# Fitting a helical minibinder to a histidine-rich site on desulfoferrodoxin

A surface built mostly from loops and lined with histidines poses an awkward chemical problem. Each histidine offers both a flat ring to lean on and nitrogens to hydrogen bond with, and here they sit among greasy, polar and charged neighbors. The site belongs to a desulfoferrodoxin ferrous iron-binding domain-containing protein from Pseudomonadota, and the binder is a 93-residue helical miniprotein. All structures and binding outcomes here are computed predictions, not laboratory measurements.

Target sequence: MNRRHFISTATLGTAALALGSQAAQAGEENYQNVVFDAQNPGHWKAVESLHVPDTEVKDGKLHIHTPHPMSEAHYIVSHTVVLKDGKFLDRKTFNWKDKPASVHTLPEGYKGLVRVTSTCNLHDFWVKEINV

Starting binder: GEDDDDEEEEFEFLKELYMFLFDLQEELEEEVDDEEANRIINEVFQNFGNLEKLEKSIEKFLKILRNHPKLRRHYRKLRRYYRRLRRIVRRNQ

Co-folded model of the target and the binder:
Amino acid sequence: MNRRHFISTATLGTAALALGSQAAQAGEENYQNVVFDAQNPGHWKAVESLHVPDTEVKDGKLHIHTPHPMSEAHYIVSHTVVLKDGKFLDRKTFNWKDKPASVHTLPEGYKGLVRVTSTCNLHDFWVKEINV
Amino acid sequence: GEDDDDEEEEFEFLKELYMFLFDLQEELEEEVDDEEANRIINEVFQNFGNLEKLEKSIEKFLKILRNHPKLRRHYRKLRRYYRRLRRIVRRNQ
């Protein structure tokens, strides 16, 4: 089981690169107004500041907070974390009673791209990219 | 300049309105059993991508809120937000 956690070598790296180049970024021609970010908020521009996640990396941990309130009818559903080459790291799915915040342990010594998603049940999918 | 400042003020206003409506929705869910009110405030949130629809749905919501005395302070504040929103909508037409 644990030996499978770091199958991210050439084969996965190749697949991740292909997937990353096709899927990754808000504002690319296939994802305009499907996925949103601070640079490309599309028709949700009025609510962008409430949906783009805040991120902080401290002591090898990625802290994510979406500055959005939570209610049964209207809440942040999840955070996801994807590393460079499209490598999936982690997901937190929220109950509406939760705070929309999560903490994820990065691989030891990790440097590079991190893509964070934050999903709202009424206002779609938001992405933030950072480099660690 | 002055046009950039107006746009920033509009976004700050819309953020304030959003947060106010969210607090109001929580109070509505906790203190009042009114399914129509609950449905309309969800409609309001869904309309934040279209200021004309947002204005119209808030107007509809105000008509319901004035019948709920427990929410009188919220009603008065939302009415003030509604007037500011109307000005923004007319300016953008």

The binder faces the target with its first two helices. Each new design is made from, and compared with, the best design so far, initially the starting binder.

## Helix 1 and its neighbors at the histidine cluster

The first design is L14R+K15E+F48M. On helix 1, L14 grazes target A46 and K15 rests on target L50, while F48 on helix 2 lies against target V47. Together, these mutations are predicted to impair binding severely. No reliable bound arrangement emerges, so the loss cannot be traced to a particular contact or mutation.

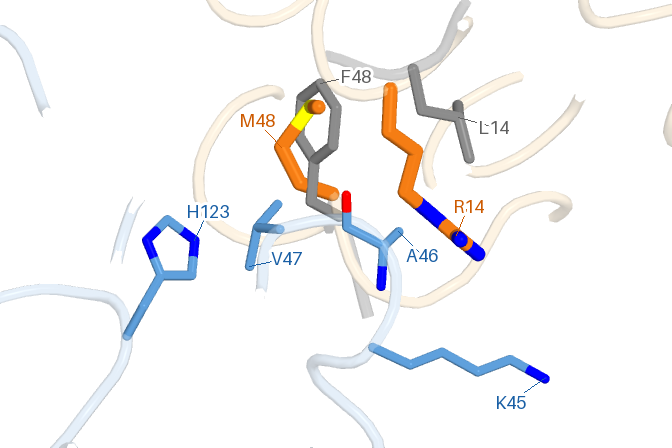
F48M and L14R overlaid on the earlier pose near target K45, A46, V47 and H123, with old side chains gray, new ones orange and target residues blue. In every panel, a dashed line is a polar contact in that particular model; the description keeps to bonds found in a majority of the models.

K15T changes only the lysine that rests on target L50. With it applied, predicted binding is roughly maintained, and the mutation is not kept. Threonine just brushes target A46, S49 and L50, while binder F45 gains contact with target H123. The lysine's packing seems dispensable here.

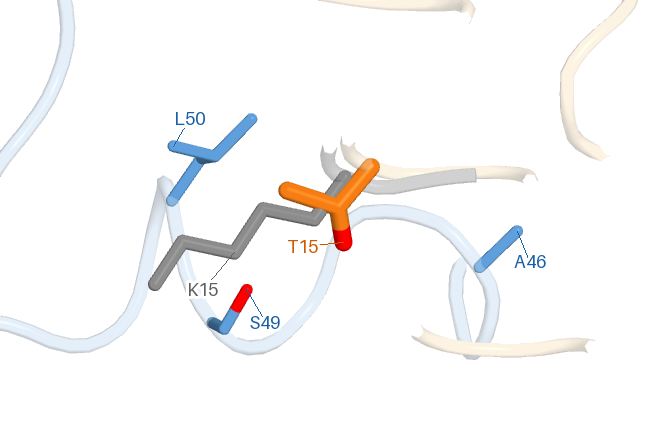
K15T beside target A46, S49 and L50.

Y18S replaces a tyrosine that nestles against target V47, L50, H68, H74 and H123 and hydrogen bonds to those histidines. The modeling suggests that it loosens binding sharply. The binder no longer has a dependable placement, probably because serine is far too small to fill the ring's space.

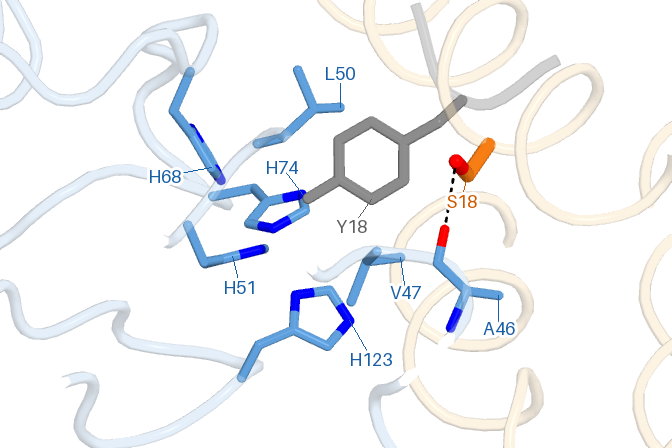
Y18S among target V47, L50, H51, H68, H74 and H123.

In Q25I+F48L+G49A, the original Q25 skims target S71, A73 and H74, F48 meets target V47, and the loop residue G49 lightly touches target H43 and W44. This combination is predicted to weaken binding greatly. Without a trustworthy complex, there are no new contacts to explain why.

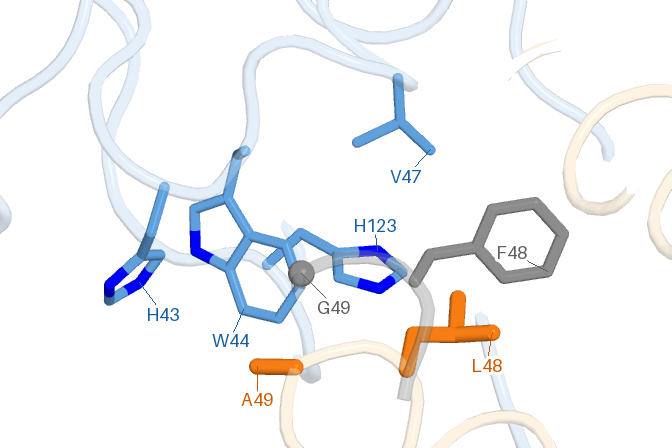
F48L and G49A near target H43, W44, V47 and H123.

F11N+Y18D+Q46R alters the tyrosine along with F11, which lies on target K45 and A46, and Q46, which lies on target L122. Binding is expected to be much reduced, and the binder's position becomes uncertain. Putting a short, charged aspartate beside target V47 and L50 is a plausible cause, though the other mutations may contribute.

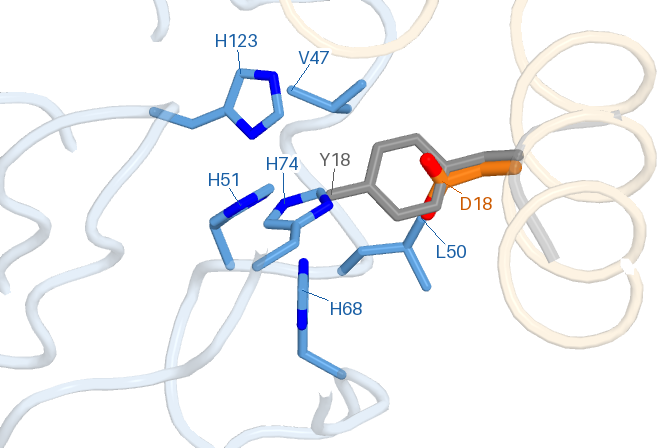
Y18D overlaid on the earlier pose, with target V47, L50, H68, H74 and H123.

Y18F removes just the hydroxyl that bonds to target H68, H74 and H123. The modeled complex suggests little change in binding, and tyrosine stays. Phenylalanine preserves the ring's packing and adds target P69, while binder M19 loses contact with target L50. Set beside Y18S, this implies that the ring matters more than its hydrogen bonds.

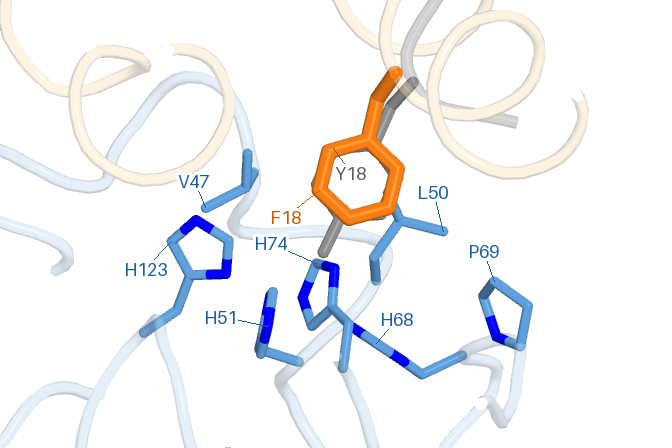
Y18F among target V47, L50, H68, P69, H74 and H123.

## Helix 2 and the flanking target loops

F22H+F45T+F48A replaces three phenylalanines. F22 covers target P69, M70, S71 and H74, and F48 contacts target V47. F45 leans on target H74 and makes a backbone hydrogen bond to target H123. In this binder, the mutations are predicted to impair binding badly. No credible complex forms, perhaps because so much nonpolar surface disappears at once.

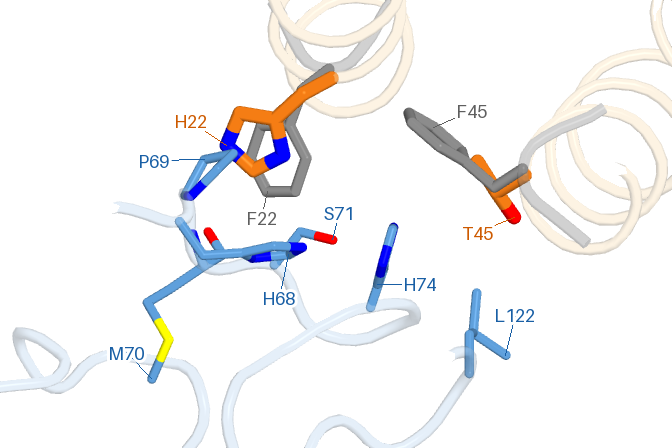
F22H and F45T overlaid on the earlier pose, with target H68, P69, M70, S71, H74 and L122.

F45W enlarges the helix 2 ring that leans on target H74. With it applied, predicted binding is enhanced, and this becomes the best design so far. Tryptophan keeps the backbone hydrogen bond and spreads across target H74, L122 and H123, while binder Y18 gains contact with target H51. The broader indole probably bridges the two target loops better than phenylalanine can.

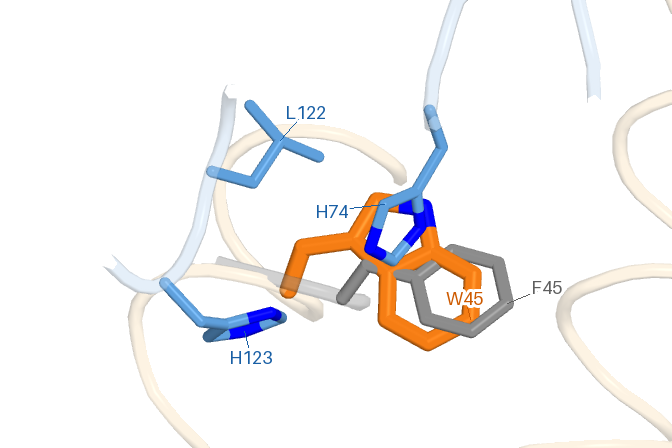
F45W beside target H74, L122 and H123.

With W45 in place, Q25E puts a charge on a helix 1 residue that only grazes target A73. The modeled complex suggests much looser binding than in the best design so far, so the design is set aside. Glutamate also just grazes A73, and the contacts do not explain the drop.

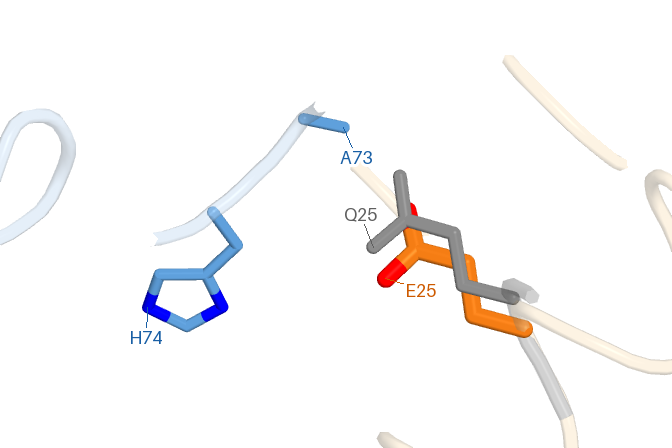
Q25E near target A73 and H74.

F11N+Q25E+N42V combines that mutation with changes to F11, which lies on target K45 and A46, and N42, a helix 2 residue with no lasting target contact. Together they are predicted to improve binding greatly, and all three are carried forward.

V42 now meets target L122, E25 hydrogen bonds to target S71, and N11 retains contact with target A46. Binder K15 gains a hydrogen bond to target S49, and Y18 trades its packing on target H51 for a hydrogen bond. Binder F22 exchanges target M70 for H68, and F48 eases off target V47. Pairing valine with leucine may add useful hydrophobic contact, but no mutation can be credited alone. The effect of E25 may depend on its companions, or they may simply outweigh its cost.

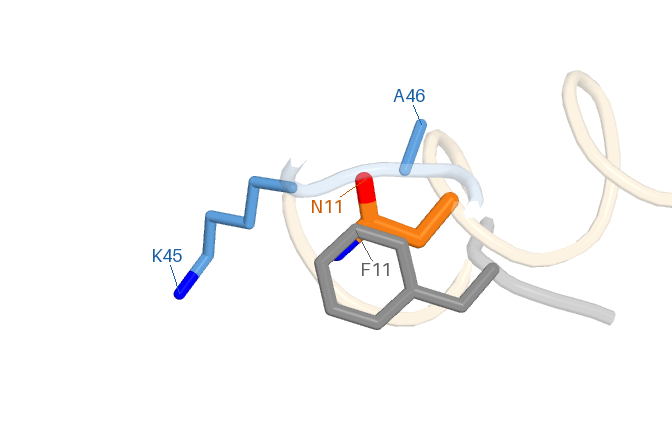
F11N beside target K45 and A46.

F48I replaces a ring that now makes only glancing contact with target H43, W44 and V47. Binding is expected to be enhanced, and the mutation joins the best design so far. Isoleucine settles against target W44 and V47, and binder E25 gains a hydrogen bond to the backbone of target A73. A compact, branched side chain seems to fit this nonpolar patch. Methionine, leucine and alanine appear here only in earlier combinations, so they offer no clean comparison.

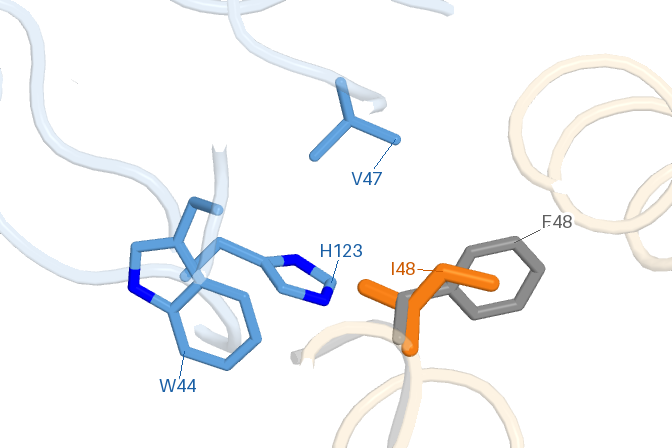
F48I near target W44, V47 and H123.

## The center of the site and the binder's periphery

In D4E+Y18M+E29K, the original D4 has no stable target contact, and E29 sits near the like-charged target E72. Y18 retains its packing and now bonds to target H51, H68, H74 and H123. The modeled complex suggests that this design loosens binding sharply.

K29 forms a salt bridge with target E72, but M18 holds only target V47 and L50. Binder N11 also loses target A46, and K15 loses target S49 and L50. Giving up the histidine contacts probably costs more than the salt bridge can repay.

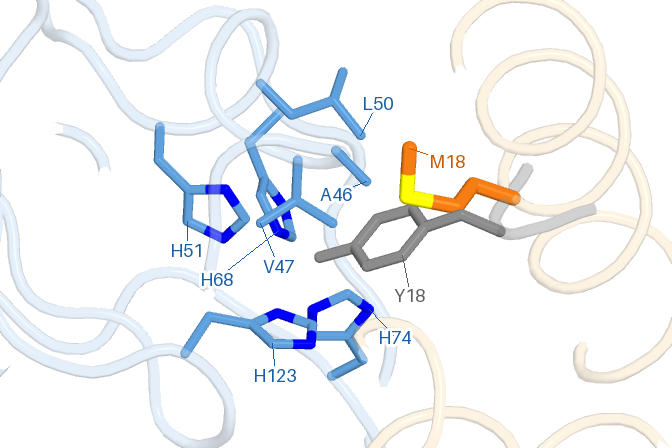
Y18M among target A46, V47, L50, H51, H68, H74 and H123.

Y18M+E31K+F61L pairs the same tyrosine replacement with mutations at E31 and at F61 on helix 3, neither in steady contact with the target. It is predicted to impair binding heavily. The binder shifts, leaving M18 on target V47 alone. Binder W45 gains packing on target H123, but N11 and L14 leave target A46, and K15 loses its bond to target S49. The missing ring is a likely cause, although F61L could also disturb the binder's own packing.

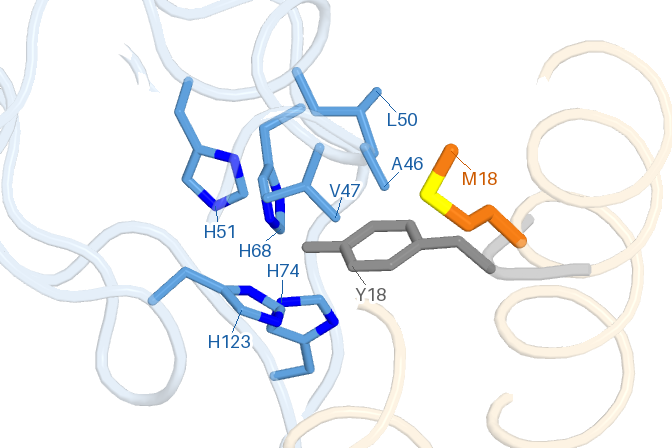
Y18M with target V47, L50 and histidines H51, H68, H74 and H123.

H74F concerns the binder's own H74, on helix 4, which makes no persistent target contact. With it applied, predicted binding is about the same, and it is not adopted. Phenylalanine finds no target partner either, which likely explains the indifference.

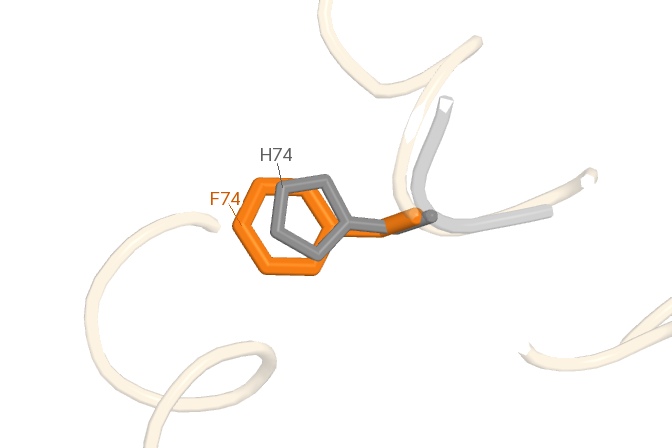
Binder mutation H74F, with no target residue close enough to draw.

E7Q neutralizes a helix 1 glutamate that forms a salt bridge with target K45. The modeled complex suggests essentially unchanged binding, and E7 stays. Glutamine makes no lasting contact, so the bridge appears to add little, as is common for ion pairs exposed to water.

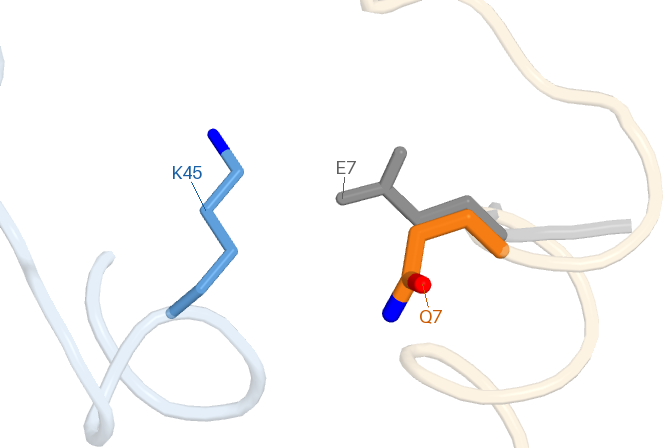
E7Q near target K45.

D3E lengthens an acidic residue near the binder's N terminus that has no regular target partner. It is predicted to have no appreciable effect on binding and is not kept. Glutamate carries the same charge and likewise makes no steady contact.

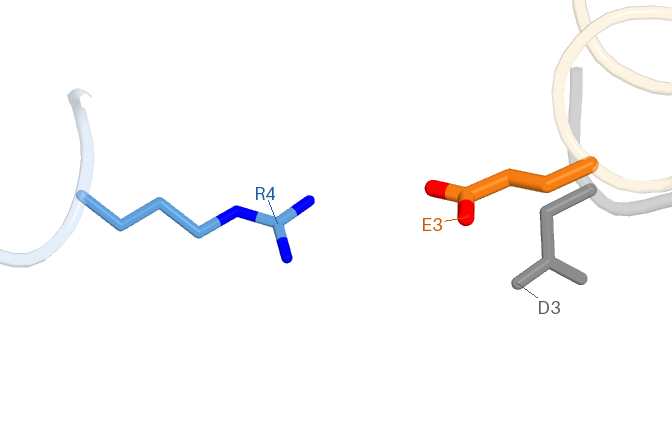
D3E with target R4.

Y18M+E30K+N50E changes the tyrosine in the histidine cluster along with E30 on helix 1 and the loop residue N50, which both lack stable target contacts. Binding is expected to be greatly reduced. K30 and E50 find no partners, M18 reaches only target V47 and L50, and binder N11 and K15 lose their holds. Y18M is never tested alone, but its recurrence in these losses suggests that a flexible thioether cannot stand in for a flat ring.

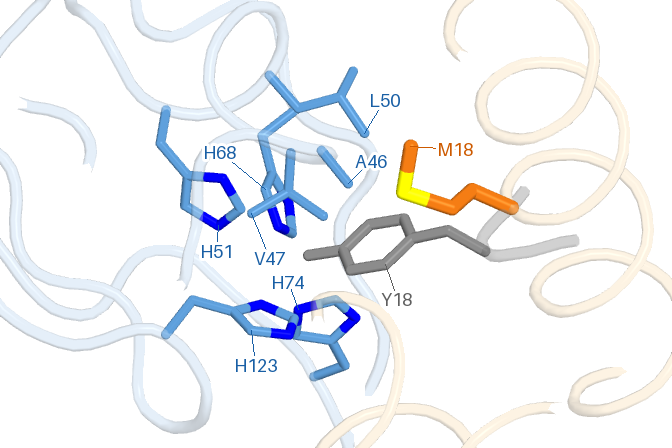
Y18M beside target A46, V47, L50, H68, H74 and H123.

## The whole interface

The best design overall carries F11N+Q25E+N42V+F45W+F48I. It is predicted to bind far better than the starting binder, and its interface is modeled with confidence.

Final binder: GEDDDDEEEENEFLKELYMFLFDLEEELEEEVDDEEANRIIVEVWQNIGNLEKLEKSIEKFLKILRNHPKLRRHYRKLRRYYRRLRRIVRRNQ

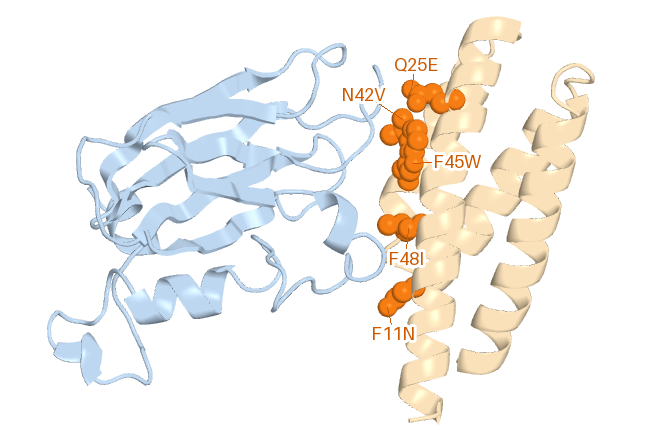
The final complex, with the target pale blue, the binder pale orange and side chains that differ from the start as orange spheres.

Above all, the predictions favor an aromatic ring at binder position 18, spanning target V47, L50 and the histidine cluster. Tyrosine adds hydrogen bonds, though phenylalanine does about as well in the starting binder. On helix 2, they favor a broad tryptophan at 45 against target H74 and L122, and a branched isoleucine at 48 against target W44 and V47. Single mutations support each of these choices.

The evidence is less direct for the surrounding positions. Binder M19 and F22 supply nonpolar cover around target P69. V42 on target L122, N11 on target A46, and E25 bonded to target S71 and A73 are favored as a group, whereas Q25E without those companions is strongly disfavored.

The predictions argue against serine at 18, probably against aspartate and methionine there too, and against stripping several interface phenylalanines at once. They give little weight to the salt bridge with target K45, and one with target E72 does not rescue a design lacking the central ring. What they favor is a ring seated among the histidines, with well-fitted nonpolar side chains around it.